Mutational analysis of a minibinder against a YbjP/YqhG family protein

The binder covered a largely acidic surface, formed mostly by loops, on a YbjP/YqhG family protein from Aurantimonas sp. CSK15Z-1. All structures and binding effects reported here were computed, and none was measured.

Target sequence: MTGRIDSPHGSTRIMRQIFAALFLAAWMPALAWADDPVEAVRAFYKPPFEAELDASRYTDPALAVIQTAHDGNTEGEGSCLDFSIAIDGQDYDDEEITRTLRLAEEPAGSGEARVTASFSNFDTQQEVVWTLRQVSGDWKVADVEGNGWRLSELCQ

Starting design, a 94-residue minibinder: SEEKREVMREVLEFLKELLKILEEGGIEALIRANEFRNDFFLSLYKRVKASGNPELLELFKELRAGEEEMFRKYFKNPEEFRRGIEEFEEFVNQ

Here is the predicted structure of the unmutated complex.
């Protein structure tokens, strides 16, 4: 059937090299990127905790709240979020948080994950629960729950 | 105790300086205020923790929580913040 063990071989070898290079280039960004839900949450715990300001890390219902807070800041009215959601607070001992941080994933169904962040800040134990959903191959934060609050319910 | 009173005096002086920063107004003053708050409480925390005195650590947590409540309400009611400082000063000095 294939009967083409022929060789206009220069063309065939060049085509295979081109395909291999294109496939490798297409895959390398994905291989360099952490694509699991625990690593998506870990990014929020890198001092000075600025990942939470990046709206591209969220999906709804969290995204709508983050956009509302950002719009308030841009218009000079201030953010309706007056604390850091990652640390459940306004100030921090970054060494203590980094030293004590534990991330634990629980299965939450196809394309969803829950990650619990546990840490100590100023000798006070904190627990923040991150709900993530996979959107176009990326794990995005859909909601966050701390002590007495849930992000999707704030700024209403 | 005298150790507790010394911690309360430090927090009192911090609150007075914080108010001066906040009264300058604007976003730059708010940024400086937040940096000043974090630097102060982190420094005090390390000293209180190093003391090994659990009563001082409990006091620290109470004072930090009280400051957060006052600070959160400042923009809506600055006069309440000023009165809070005055009441705390009276308490510390009795």
């Amino acid at each position: 059937m294939t009967g083409r063990i022929d060789s206009p071989h220069g063309s065939t070898r060049i085509m295979r090299q081109i395909f291999a290079a294109l496939f490798l280039a297409a895959w390398m960004p994905a291989l360099a990127w952490a694509d699991d839900p625990v690593e998506a949450v870990r990014a929020f715990y890198k001092p000075p905790f600025e990942a939470e300001l990046d709206a591209s890390r969220y999906t709804d219902p969290a995204l709508a709240v983050i956009q509302t807070a950002h719009d308030g800041n841009t218009e000079g009215e201030g953010s309706c979020l007056d604390f850091s959601i990652a640390i459940d607070g306004q100030d921090y001992d970054d060494e203590e948080i980094t030293r004590t941080l534990r991330l634990a994933e629980e299965p939450a169904g196809s394309g969803e994950a829950r990650v619990t962040a546990s840490f100590s800040n100023f000798d006070t134990q904190q627990e923040v629960v991150w709900t993530l959903r996979q959107v176009s191959g990326d794990w995005k934060v859909a909601d966050v729950e701390g002590n007495g609050w849930r992000l999707s319910e704030l700024c209403q | 105790s005298e150790e507790k009173r010394e911690v309360m005096r430090e927090v009192l002086e911090f609150l007075k300086e914080l108010l001066k920063i906040l009264e300058e107004g604007g976003i730059e003053a708010l940024i400086r205020a937040n940096e000043f708050r974090n630097d102060f409480f982190l420094s005090l925390y390390k000293r209180v923790k190093a003391s090994g005195n659990p009563e001082l650590l409990e006091l620290f947590k109470e004072l930090r929580a009280g400051e957060e409540e006052m600070f959160r309400k400042y923009f809506k009611n600055p006069e309440e913040f000023r009165r809070g400082i005055e009441e705390f000063e009276e308490f510390v000095n009795q």

Binder helices 2 and 3 faced the target around Q90 to E96 and at F122 and D123. Each round mutated the best binder so far, termed the parent, and was compared with it.

Round 1 tested E68Y in helix 3, and the predicted consequence for complex formation was negligible. The glutamate had only grazed target Q90. The larger tyrosine rested against it, and binder F41 met target F122, but this extra contact brought no clear benefit. The starting design remained the parent.

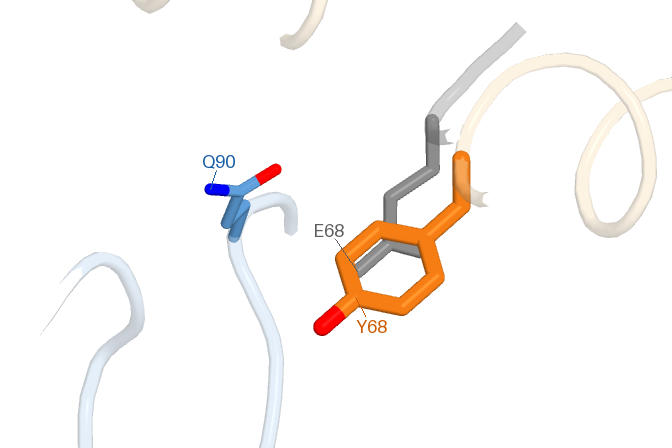
E68Y near target Q90, with the old side chain in gray, the new one in orange and target residues in blue. Throughout, dashed lines are the polar contacts of just the one model drawn; some don't hold up in repeat predictions, and the text doesn't count them.

Round 2 combined Y45E in helix 2 with E68R and R72Y in helix 3, a large predicted downgrade to binding. The variant could not be placed reliably and was dropped. Binder Y45 had lain against target E96, F122 and D123, whereas E68 and R72 had only brushed the target. A glutamate facing those carboxylates was a plausible cause, although no mutation was isolated.

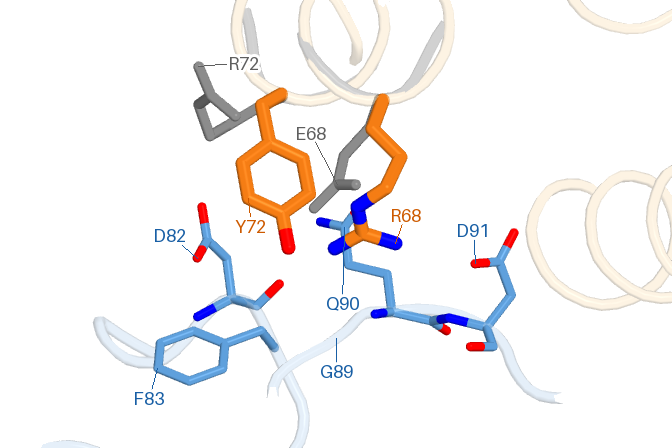
R72Y and E68R laid onto the parent's pose, near target D82, F83, G89, Q90 and D91.

With N38Q in helix 2 in round 3, the target was predicted to be engaged better than by the parent. Like the asparagine, the glutamine contacted target D91 and hydrogen-bonded to the backbone of Y92. Binder Y45 also gained contact with target D93, so the longer amide may have let the helix settle more favorably. This variant became the parent.

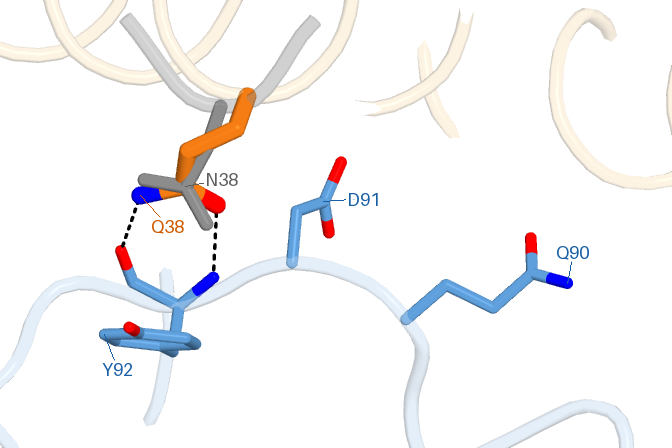
N38Q beside target Q90, D91 and Y92.

In round 4, L30M, Q38L and Y45R, all in helix 2, produced a large predicted loss, and the set was discarded. No dependable pose emerged. Binder L30 had made no steady target contact, but leucine at 38 could not supply the side-chain hydrogen bond to target Y92, and arginine replaced the well-connected ring at 45. Either of these changes could have contributed.

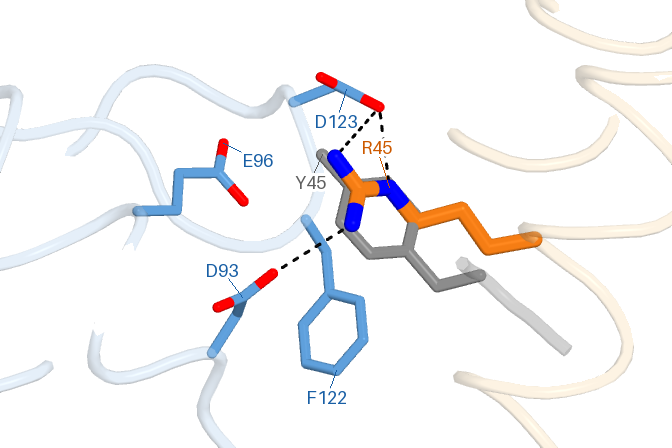
Y45R with target D93, E96, F122 and D123.

Round 5 tested Y45F alone, which amounted to a large downgrade in predicted binding. The ring still lay against target F122 and D123, but contact with D93 and E96 disappeared, as did the hydrogen bonds to E96 and the D123 backbone. Added contact between binder Q38 and target Y92 did not compensate. Since only the hydroxyl had been removed, that group appeared to be a key anchor, and tyrosine was kept.

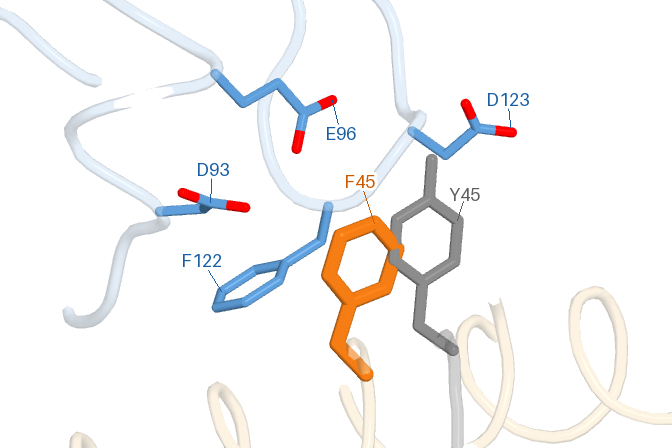
Y45F with target D93, E96, F122 and D123.

Carrying N34R in helix 2, the round 6 variant was expected to engage the target about as well as the parent. The asparagine had no steady partner, and the arginine only skimmed target D82 and Q90, probably too loosely for its charge to help. It was not adopted.

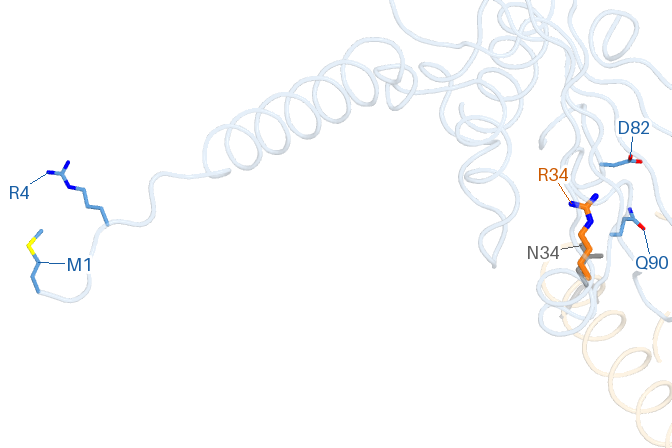
N34R near target M1, R4, D82 and Q90.

Round 7 joined L30G and R37S in helix 2 with L57A in helix 3, and the computed result was a large loss. The pose shifted. The short serine hydrogen-bonded to target D91 where the arginine had reached Q90, and alanine lost the leucine's contact with target D123. Despite some new hydrogen bonds elsewhere, binder K61 loosened its hold on target D123, and binder Y45 no longer nestled against target E96. Position 30 stayed out of contact, though glycine can weaken a helix. The causes could not be separated, and the parent stood.

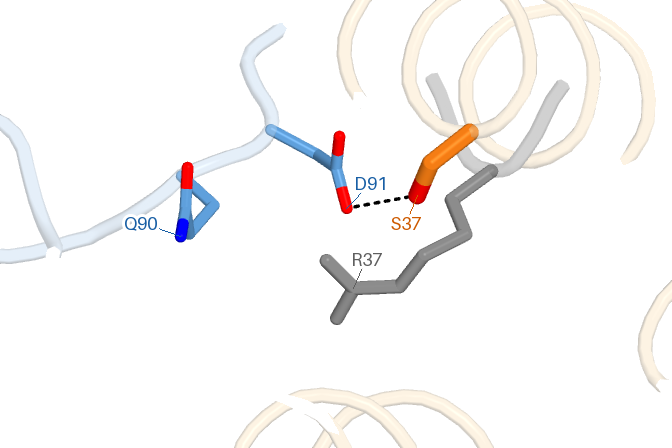
R37S beside target Q90 and D91.

Round 8 introduced L15Q in helix 1, R37K in helix 2 and R64H in helix 3, together a predicted upgrade. The lysine kept the hydrogen bond to target Q90, lay along Q90 and D91, and formed a salt bridge with D91. The histidine exchanged the arginine's salt bridge to D91 for a hydrogen bond and close contact, while staying against target F122. Binder Q38 and F41 also gained contacts, and position 15 remained off the interface. A snugger arrangement around D91 may explain the gain, but no single mutation could be credited. All three were carried forward.

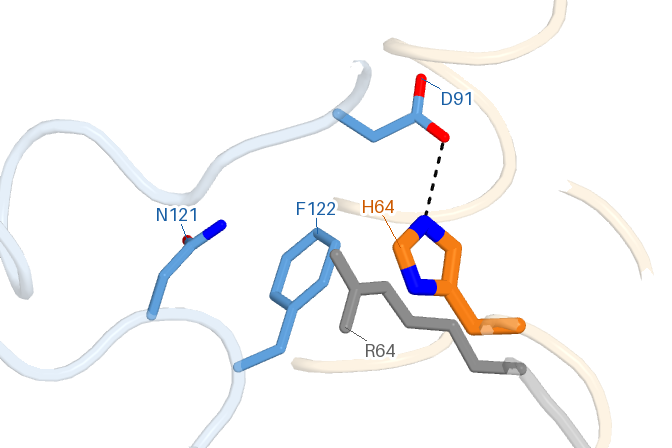
R64H with target D91, N121 and F122.

With I31W in helix 2 in round 9, modelled engagement of the target matched that of the parent. Neither isoleucine nor the bulkier tryptophan made steady target contact, and the parent was retained.

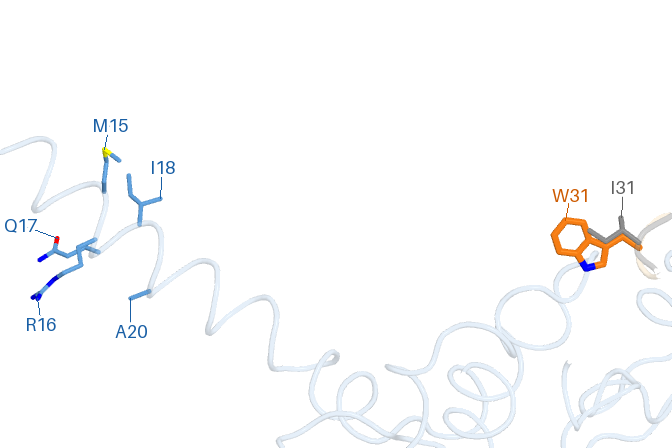
I31W and target M15, R16, Q17, I18 and A20.

Round 10 placed I31A at the same site, with no appreciable consequence for predicted complex formation. Alanine also lacked a steady partner, suggesting that size mattered little at this position. Isoleucine stayed.

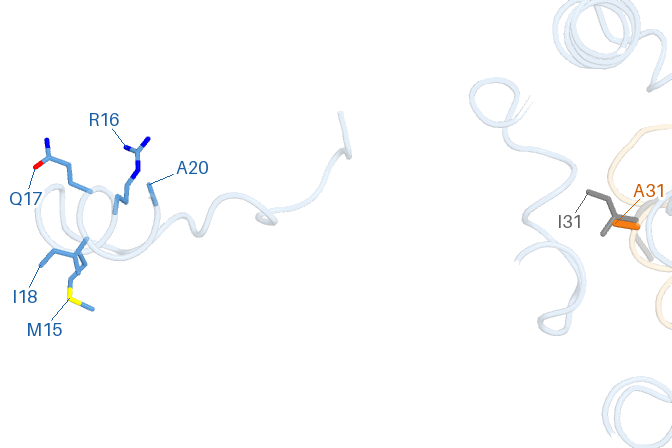
I31A and target M15, R16, Q17, I18 and A20.

In round 11, L57Y in helix 3 was a predicted downgrade and was rejected. The leucine had sat against target D123, which the tyrosine hardly reached. The long, rigid ring presumably fitted this spot less well.

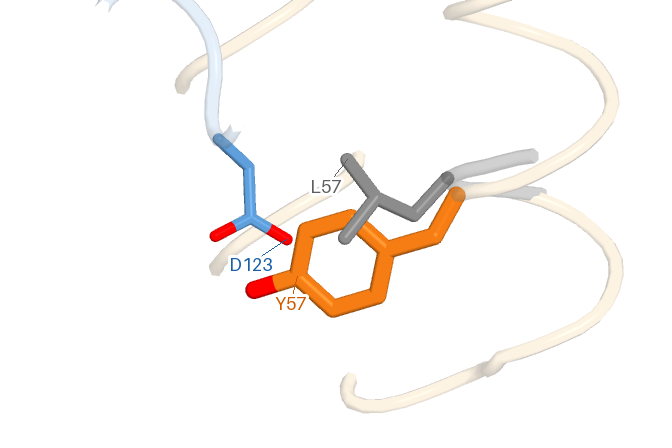
L57Y beside target D123.

With Y45K and K46E in helix 2 and R72Q in helix 3, the round 12 variant was predicted to engage the target less well than the parent. The new lysine formed salt bridges with target D93 and E96 and still touched F122, but lost the tyrosine's contacts with D123. Binder K61 also lost its bonds to that aspartate. The glutamate put a negative charge near target D93, where K46 had made no steady contact, and the glutamine gave up the arginine's salt bridge to target D82 and contact with F83. The new charge pairs apparently did not offset these combined costs, and the set was dropped.

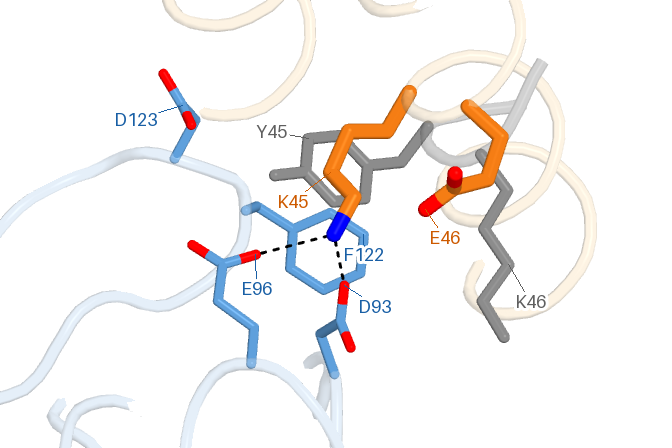
Y45K and K46E with target D93, E96, F122 and D123.

Round 13 combined L42I and K49E in helix 2 with L57V in helix 3, giving a large predicted loss. Isoleucine and valine preserved the leucines' contacts with target D93 and D123, respectively, while the glutamate lost the lysine's faint contact with D123. Binder K46 gained a salt bridge to target D93, but binder Y45 no longer lay against D93 or D123. Beta-branched residues, which suit helices poorly, or the added negative charge may have unsettled the tyrosine. None of the mutations was kept.

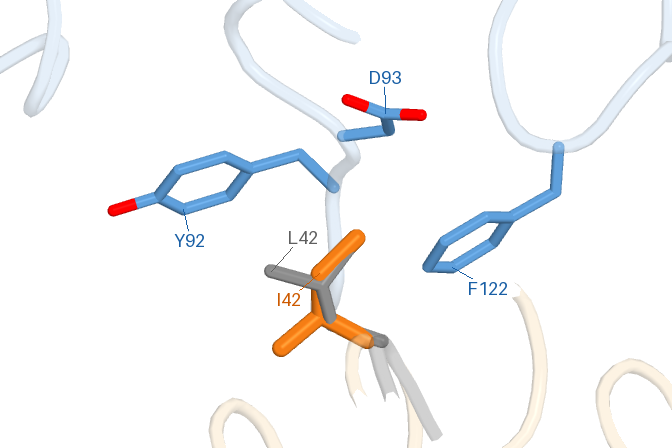
L42I with target Y92, D93 and F122.

Round 14 tested E28H in helix 2, a neutral mutation for predicted binding. Neither residue contacted the target steadily, and a new contact between binder F71 and target Q90 made no evident difference. The parent was unchanged.

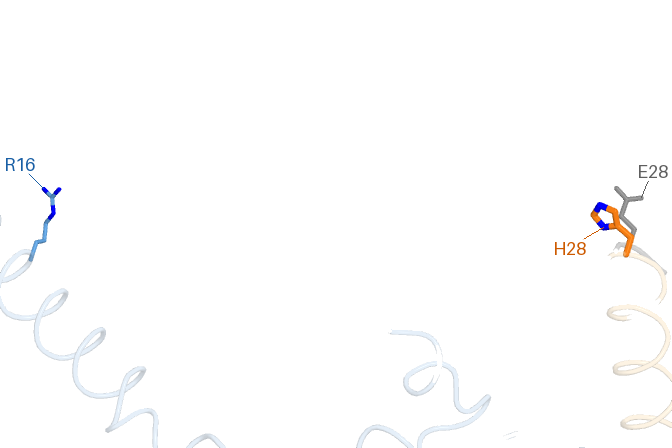
E28H and target R16.

With K37N in helix 2 in round 15, predicted engagement fell below that of the parent. The asparagine hydrogen-bonded to target D91 but lost the salt bridge and all contact with Q90. Binder E68 also lost backbone-mediated hydrogen bonds to those target residues. This implied that the position needed length, positive charge or both, and lysine was retained.

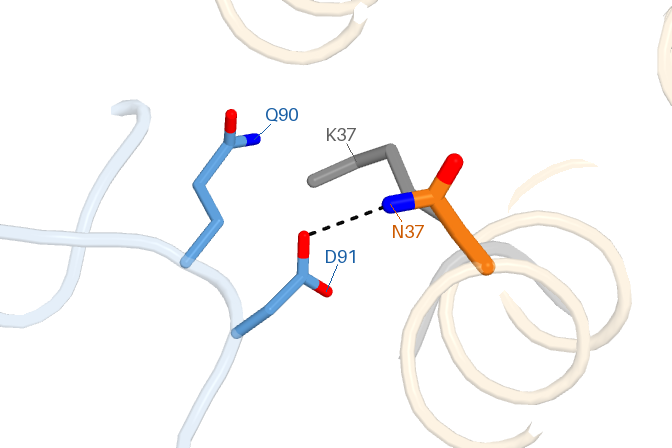
K37N beside target Q90 and D91.

In round 16, I27Q in helix 2 left computed complex formation essentially unchanged. The isoleucine had brushed target N73, G76 and G78. The glutamine hydrogen-bonded to N73, and binder K76 bonded to the backbone of target E77. Such peripheral bonds may gain little over bonds to water, and the mutation was not adopted.

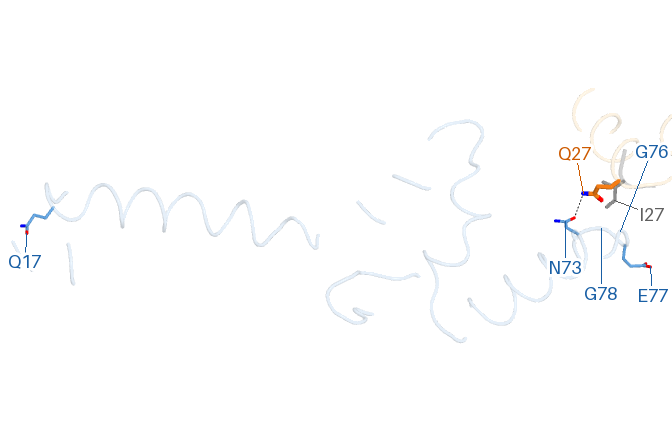
I27Q with target Q17, N73, G76, E77 and G78.

Round 17 tested R72Y alone in helix 3, and it was predicted to be neutral. The tyrosine stayed against target D82 but lost the salt bridge and the contact with F83, which therefore seemed dispensable. This pointed to Y45E or E68R as the likelier source of the loss in round 2, although the parents differed. Arginine was kept.

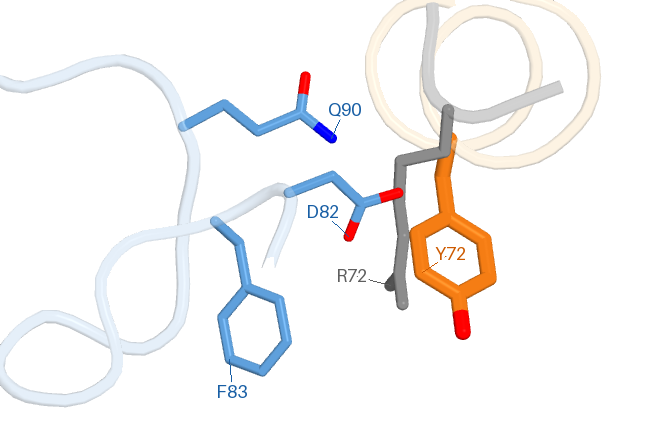
R72Y with target D82, F83 and Q90.

The best design overall was the round 8 variant, carrying L15Q, R37K, N38Q and R64H. It was predicted to bind far better than the starting design, with a confidently modelled interface.

Final design: SEEKREVMREVLEFQKELLKILEEGGIEALIRANEFKQDFFLSLYKRVKASGNPELLELFKELHAGEEEMFRKYFKNPEEFRRGIEEFEEFVNQ

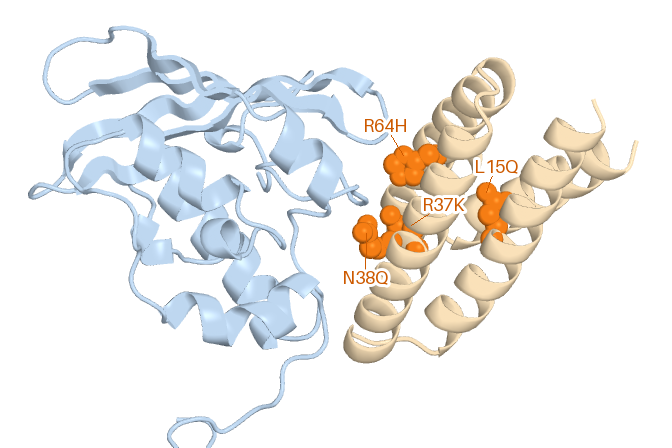
The final complex, with the target in pale blue, the binder in pale orange and side chains that differ from the start as orange spheres.

The predictions favored a binder that held both the target's Q90 to E96 stretch and its F122–D123 loop. Tyrosine at binder position 45 linked them, with its ring against F122 and hydrogen bonds to E96 and the D123 backbone, and every variant that replaced it fared worse. Around target Q90, D91 and Y92, the favored binder residues were a long, positive side chain at 37, glutamine at 38 and histidine at 64, the last tested only in combination. Binder F41 and F60 offered aromatic surface to target F122, L42 and L57 offered aliphatic surface to target D93 and D123, and K61 paired with D123.

The predictions disfavored losing the hydroxyl at binder position 45, shortening the side chain at 37 and placing tyrosine at 57. Combinations that brought acidic residues to 45, 46 or 49, toward an already acidic surface, also did poorly. Single substitutions tried at 27, 28, 31, 34, 68 and 72 were tolerated but offered no predicted gain.